The target is a bacterial ester cyclase, or possibly one domain of it: MPWQDNPMREQINPQEQSHLTDRQKKLLQIWVDNQETLNRGEFDKMDQYFHKDFSYGNPNRPDLGTYDQWKTSPVALYKTFFPAAYKTIDAVGKGDNEIWIYATHYCKHVGGPYMGIEPTGNEFQVYWFSIVKFKDDKIHHIFSISDVLSMLKDIGVKEIKQPTDPYK

The starting binder is a helical miniprotein of 86 residues: SRVEEFVERFKELQKEKYEFYKKVGLEGLDPEDLERMEELDLKVRELMLAIMRLGRDGDEELEDEIDELFEEAFKILEEKIEASSS

This is the structural model for those sequences.
Amino acid sequence: MPWQDNPMREQINPQEQSHLTDRQKKLLQIWVDNQETLNRGEFDKMDQYFHKDFSYGNPNRPDLGTYDQWKTSPVALYKTFFPAAYKTIDAVGKGDNEIWIYATHYCKHVGGPYMGIEPTGNEFQVYWFSIVKFKDDKIHHIFSISDVLSMLKDIGVKEIKQPTDPYK
Amino acid sequence: SRVEEFVERFKELQKEKYEFYKKVGLEGLDPEDLERMEELDLKVRELMLAIMRLGRDGDEELEDEIDELFEEAFKILEEKIEASSS
Repeated sequence: MPWQDNPMREQINPQEQSHLTDRQKKLLQIWVDNQETLNRGEFDKMDQYFHKDFSYGNPNRPDLGTYDQWKTSPVALYKTFFPAAYKTIDAVGKGDNEIWIYATHYCKHVGGPYMGIEPTGNEFQVYWFSIVKFKDDKIHHIFSISDVLSMLKDIGVKEIKQPTDPYK
Repeated sequence: SRVEEFVERFKELQKEKYEFYKKVGLEGLDPEDLERMEELDLKVRELMLAIMRLGRDGDEELEDEIDELFEEAFKILEEKIEASSS
């Protein structure tokens, strides 16, 4: 399925979020623009949104701490889940350089194995809570939490293999 | 602030979920594990929503709800980790 035609959640419009300051709307626009670039599969354009000292925090992916490590993740996800459509659902502003994001990824398991599970054809949504921090109008740090355990149920797991890299 | 404290607890919770996940992958999954995973996932989603609402609205009554959700979630993990350890 082409990522542009994903029928899932509409992206919020940053300028319509009346609970955000003008500065926070700008930060949210950067986030949304970045996510739309990823949704289009334009992974070679990621660098424009990220600070050179970027770091990633996800307790489930300690292997993705640096930008060079982290940026491999959307490529793998796109190949495996055909592509995920990330949709920002809600945002909270925290000062001038931080927003919180509640979001979902629509996924269909058709492209390759995940955690040793061959493609099931199942559709599911993964929910994300993210804290996104900015420096010099660039994404400087992302902390993310997802409901990864429920994903295993949704793809029909009957036996969990020893995981290392979930896409290998 | 209480919000920052909750975010740090969420990081701890997700780290312990990851250790549980690794252990289940080594030891195999039984029907009770699936039920506990569902329970835990519901708590994680409720925490996401409650923390977002607290951050947006500043409703201090949510702080008690968030504390209870964390306690319940950590209890699920602690009980399962102990039962699986040998």

The binder's first two helices lie across a target sheet that carries V92, W100, Y102, Y127, F129, F143 and I145. The target's D90 and D147 offer negative charges, and a nearby target helix presents L149, L152 and K153. All structures and changes in binding described here are computed, and none has been confirmed by measurement. Mutations are always in the binder and are made on the template, the best design so far.

Binder R45 forms a salt bridge with target D147 and rests on Y127, while binder L49 touches target Y102. Would R45Y and L49V together, written R45->Y/L49->V, be expected to raise or lower binding? Lower it, most likely, and by a lot. The tyrosine keeps target Y127 and hydrogen bonds to Y102, which the valine still reaches. Losing arginine's charge pairing may be costly, even though binder K17 takes up a bridge to target D147.

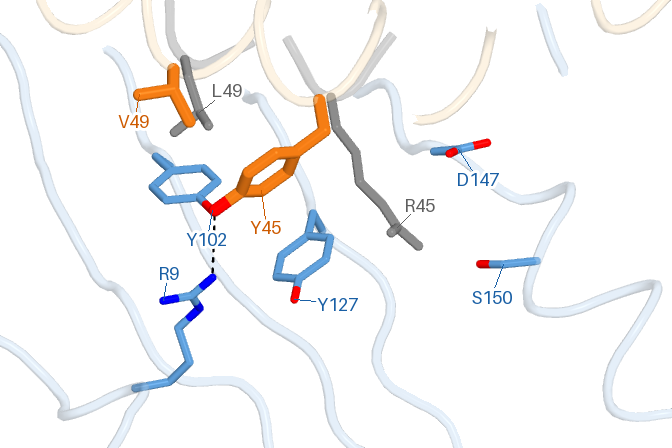
R45->Y/L49->V near target Y102, Y127 and D147, with old side chains gray, new ones orange and target residues blue. Throughout, dashed lines are the polar contacts of just the one model drawn; the description keeps to bonds found in a majority of the models.

Binder Q14 touches target P59 and I145 and hydrogen bonds to the S146 backbone, while G55 only grazes target V92, K94 and W100. Is Q14->W/G55->I predicted to bind worse? No, about equally. Tryptophan keeps the same neighbors without the hydrogen bond, and isoleucine settles against all three of glycine's. Added packing may offset the lost bond. The template stays.

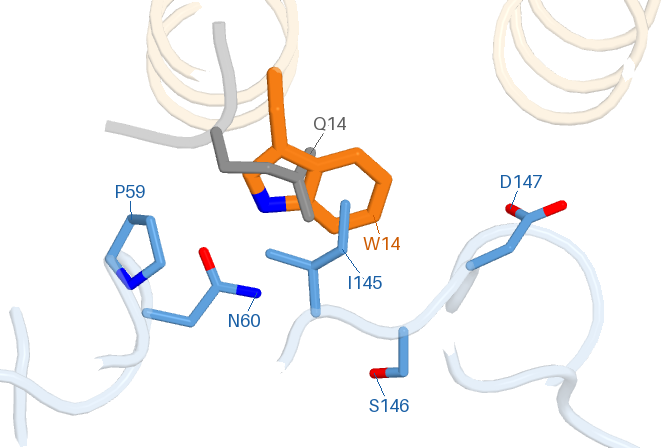
Q14->W near target P59, I145 and S146.

Should Y18->M/E60->K be considered a downgrade in predicted binding, given that Y18 touches target N60 and binder E60, in the third helix, has no steady contact? No, essentially a lateral move, and the template stays. Methionine also reaches target N60, suggesting that the ring is dispensable, and the lysine remains clear of the target.

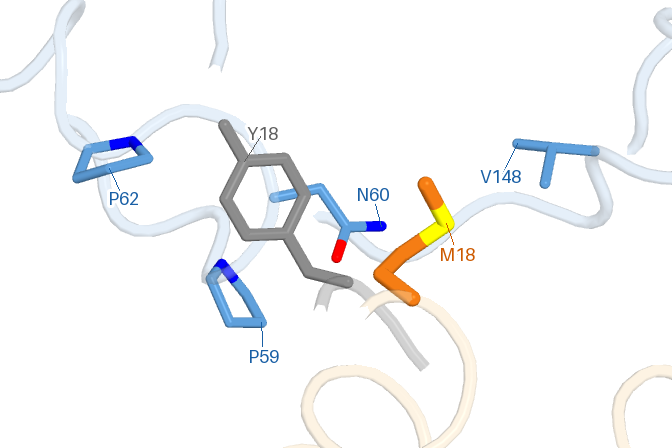
Y18->M near target P59 and N60.

In Y18->M/D41->E/I51->T/R56->K, the tyrosine is again replaced. D41 contacts target L149 and the S150 backbone, I51 lies on target W100 and F129, and R56 hydrogen bonds to target H19 and pairs with D90. Would binding be expected to rise or fall? Rise, most likely, and this becomes the template. M18 now meets target I160, E41 keeps L149, and T51 keeps both aromatic rings. K56 retains the salt bridge and trades target H19 for V92. The new nonpolar contacts may help, but no single mutation can be credited.

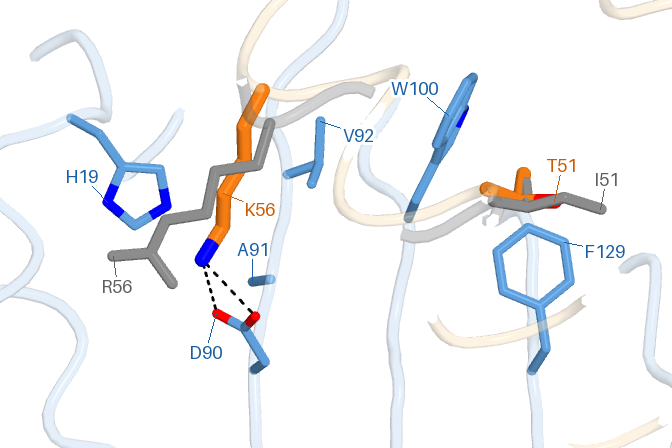
R56->K/I51->T near target H19, D90, V92, W100 and F129.

Is E4->D/K22->V predicted to bind worse, when E4 has no steady contact and K22 leans on target I160? No, better, and both mutations join the template. D4 stays off the target and V22 still touches I160. Valine may suit that hydrophobic neighbor better than lysine, but the unchanged contacts do not explain the gain.

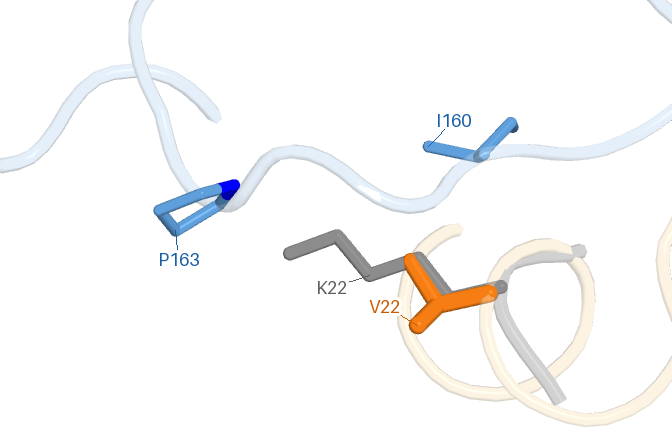
K22->V near target I160 and P163.

K11->P/E27->A/R45->E/L49->V replaces a lysine on target P59 and F143, a loop glutamate that shares a backbone hydrogen bond with target K158, and the partners of target D147 and Y102. Is it a predicted downgrade? Yes, a large one. P11 keeps only target F143, A27 loses contact, and V49 stays on Y102. E45 puts a negative charge beside target D147. That repulsion and a proline inside a helix are both plausible causes.

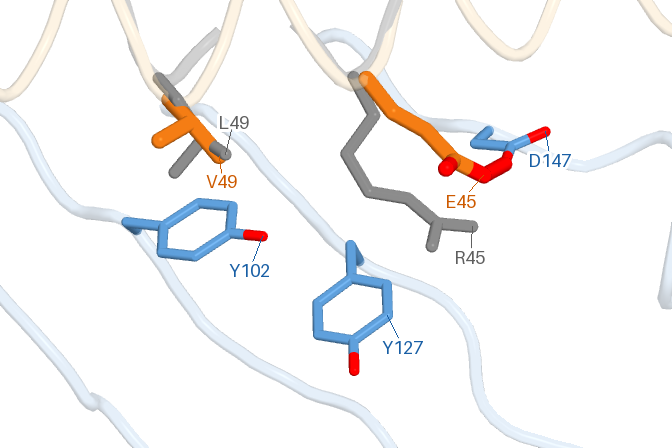
R45->E/L49->V near target Y102, Y127 and D147.

Binder Y21 touches target L149, and loop residue L26 nestles against target L149, L152 and K158, bonding to the last through its backbone. L49 touches target Y102, and G55's backbone bonds to K94. Would Y21->A/L26->I/L49->I/G55->S be expected to raise or lower binding? Lower it sharply, most likely. A21 and I49 keep their partners, and S55 bonds to target K94 while touching V92 and W100. But I26 meets only target K153, and both loop bonds to K158 vanish, so a displaced loop may be responsible.

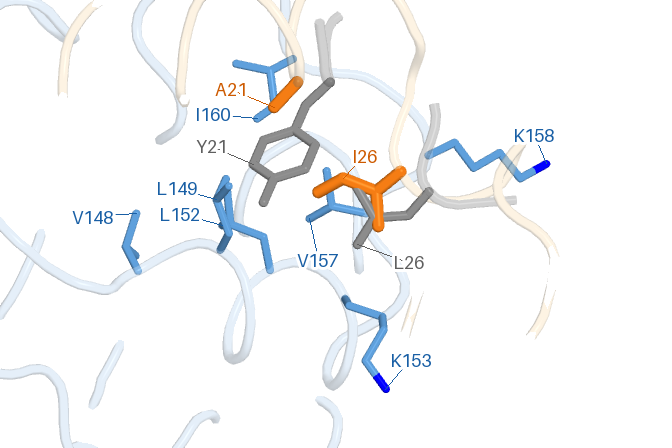
L26->I/Y21->A near target L149, L152, K153 and K158.

Is V22->Y/L49->A predicted to bind worse, with the valine on target I160 and the leucine on Y102? Yes, much worse. Tyrosine keeps target I160 and adds Q162, while alanine has no steady contact. Uncovering target Y102 may contribute, though the bulkier residue at 22 could matter too.

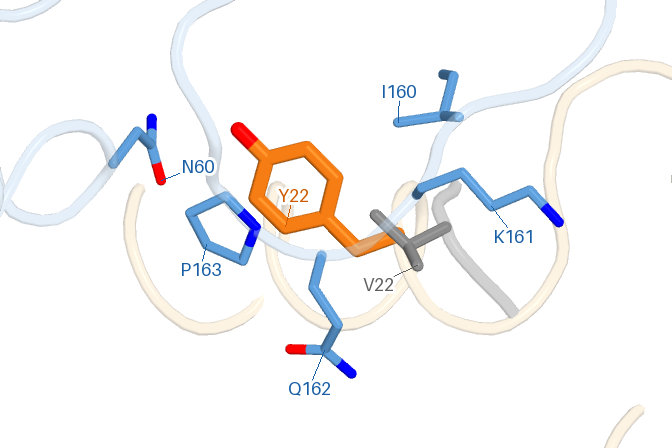
V22->Y near target I160 and Q162.

Q14->E/E41->Y changes the glutamine bonded to the target's S146 backbone and the glutamate on target L149. Should it count as a predicted downgrade? Yes, a downgrade. E14 keeps target I145 but bonds to N60 instead, and Y41 spreads over target D147, L149 and S150. Binder L26 loses target L152 and K158, so the added packing may come at the loop's expense.

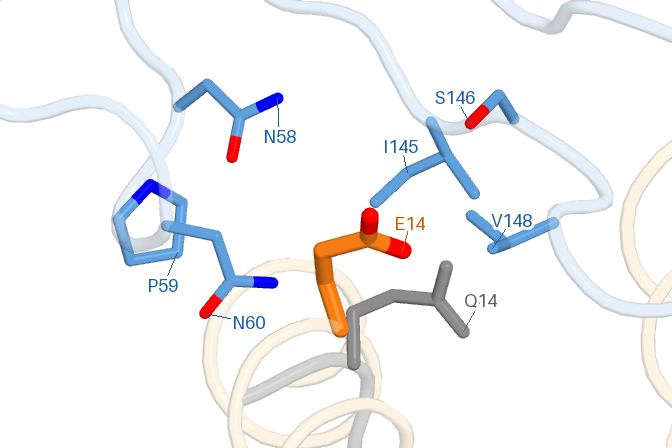
Q14->E near target P59, N60, I145 and S146.

Would V7->A/V44->F be expected to raise or lower binding, given that V7 touches target F143 and V44 has no steady contact? Lower it substantially, most likely. Alanine merely brushes target I131. Phenylalanine reaches target I145, S146 and D147, while binder M48 loses I145. The ring may crowd an occupied area, and the alanine may leave a gap.

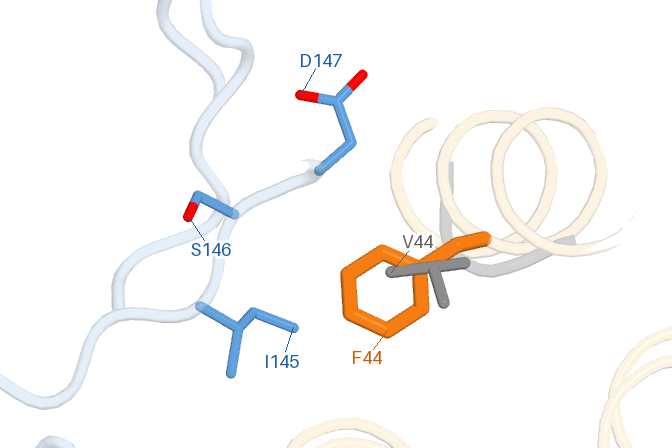
V44->F near target I145, S146 and D147.

G55's backbone bonds to target K94, and K56 pairs with target D90 and touches V92. Is G55->A/K56->R predicted to bind worse? Yes, far worse. Alanine touches target W100 but loses the backbone bond, while arginine keeps lysine's partners and regains H19. The lost bond may matter, but these contacts hardly explain so large a drop.

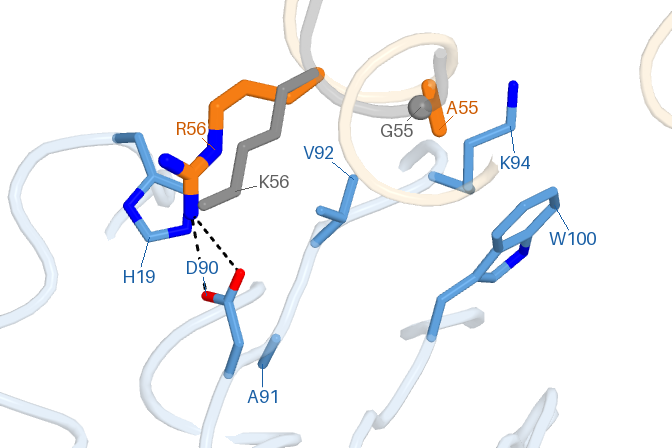
K56->R/G55->A near target H19, D90, V92, K94 and W100.

Binder M48 spans target Y102, Y127, F129, I145 and S146. E41 touches target L149, T51 touches W100 and F129, and G55 bonds to K94. Is E41->H/M48->F/T51->L/G55->Y a predicted downgrade? Yes, a severe one. H41 gains a hydrogen bond to target D147, and Y55 bonds to K94 and E98. However, F48 reaches only target W100 and F129, and L51 only W100. A rigid ring probably cannot follow the sheet as flexible methionine does, though the four effects cannot be separated.

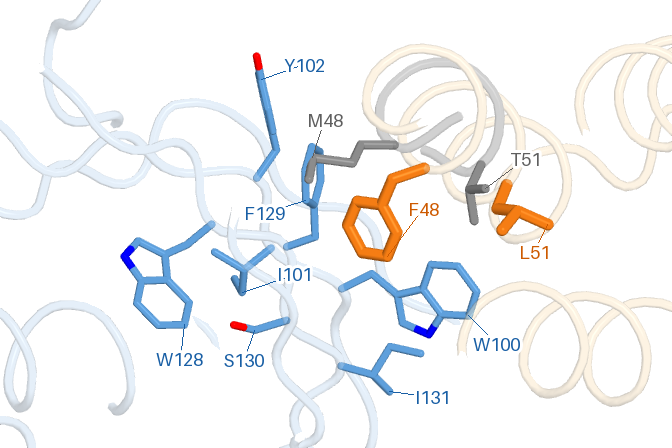
M48->F/T51->L near target W100, Y102 and F129.

E27 holds target K158 through its backbone, and M52 covers target D90, A91, V92, W100, I101, Y102 and F129. Would E27->S/M52->V be expected to raise or lower binding? Lower it greatly, most likely. Serine still touches target K158 but loses the bond, and valine no longer reaches target W100 or I101. The short, branched side chain probably underfills this patch.

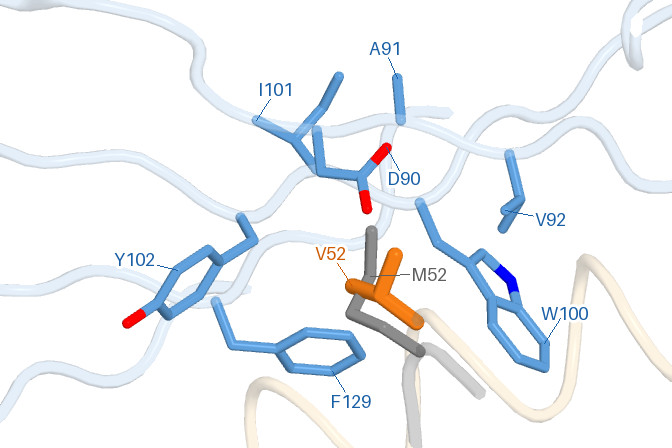
M52->V near target V92, W100, I101 and Y102.

Is V7->A/M52->V, which shortens both the contact with target F143 and that same methionine, predicted to bind worse? Yes, by a wide margin. A7 shifts to target W100, and V52 again misses W100 and I101. The repeated loss points toward methionine's reach, although V7->A has also appeared in another much weaker prediction.

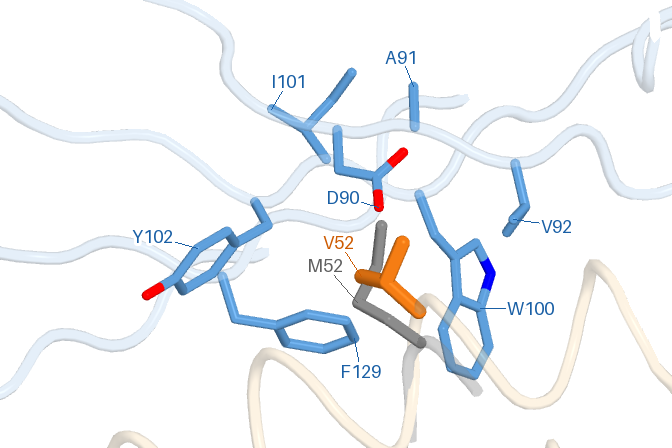
M52->V near target W100, I101 and F129.

Should V3->A/K56->R be considered a predicted downgrade, where V3 touches target W100 and K56 meets D90 and V92? Yes, a downgrade. Alanine stays on target W100, and arginine keeps D90 and contacts H19 but leaves V92. Both returns to arginine accompany a decline, hinting that lysine fits better, though neither tests it alone.

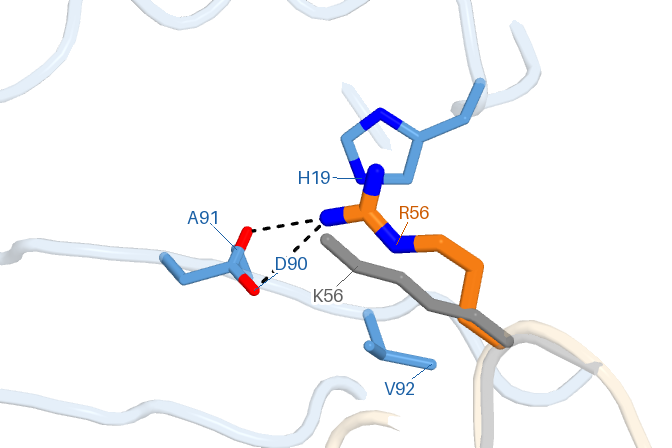
K56->R near target H19, D90 and V92.

F10->I/V22->H/M52->V/G55->I alters a ring lying on target F129 and I145, the valine on target I160, the central methionine and the glycine bonded to target K94. Would binding be expected to rise or fall? Fall steeply, most likely. The binder has no reliable modelled position, so new contacts cannot be described. Shrinking two residues that cover target F129 is one possible cause.

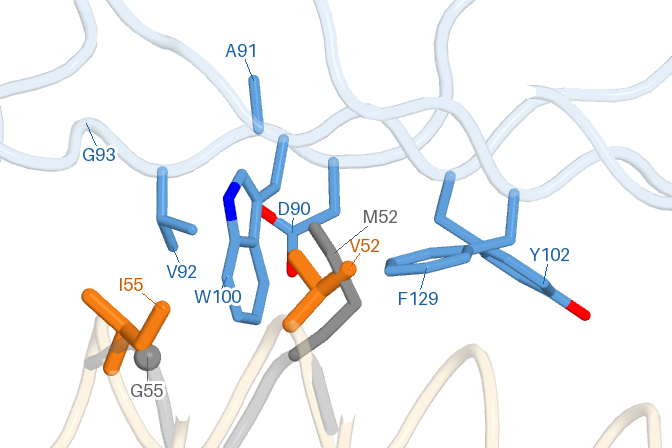
M52->V/G55->I near target V92, W100, Y102 and F129.

Is Y21->E/L49->S predicted to bind worse, given that Y21 touches target L149 and L49 touches Y102? Yes, worse. Glutamate moves to target I160, serine loses contact, and binder F10 leaves target F129. Polar replacements probably suit these nonpolar surfaces poorly. The decline is milder than with V22->Y/L49->A, so losing the Y102 contact seems unlikely to explain that larger drop alone.

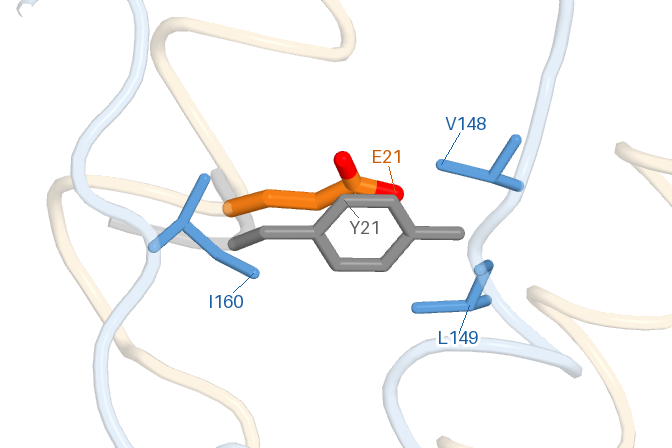
Y21->E near target V148, L149 and I160.

The best design overall carries E4->D/Y18->M/K22->V/D41->E/I51->T/R56->K, has a confidently modelled interface and is predicted to bind far better than the start: SRVDEFVERFKELQKEKMEFYVKVGLEGLDPEDLERMEELELKVRELMLATMRLGKDGDEELEDEIDELFEEAFKILEEKIEASSS

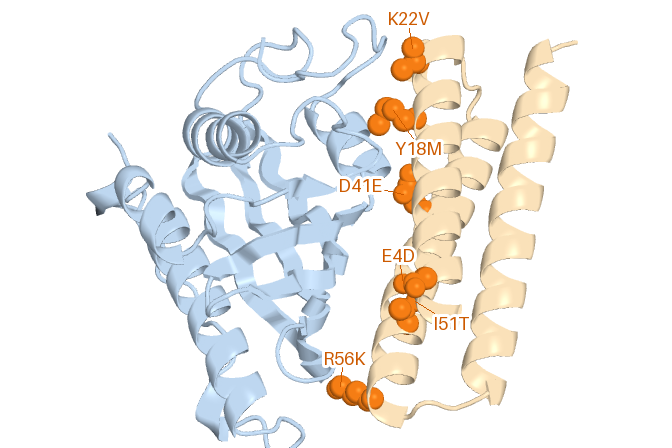
The final complex, with the target pale blue, the binder pale orange and side chains that differ from the start as orange spheres.

What, then, does this target want from a binder? The predictions favor long, flexible methionines at 48 and 52 across the sheet around target Y102 and F129, flanked by V7, F10 and L49. They favor positive charges facing the target's aspartates, with R45 at D147 and K56 at D90. Along the edge, they favor M18 and V22 against target I160, Y21 against L149, and a loop whose L26 and E27 hold the K158 backbone.

The predictions argue against a negative charge at 45, a proline at 11, rings at 44 or 48, and shorter side chains at 7, 49 or 52. Position 55 is less clear, since isoleucine is tolerated in one early design while every later replacement accompanies a large decline. All mutations come in groups, so these preferences are inferences, and extra contacts often fail to improve predicted binding when existing ones are disturbed.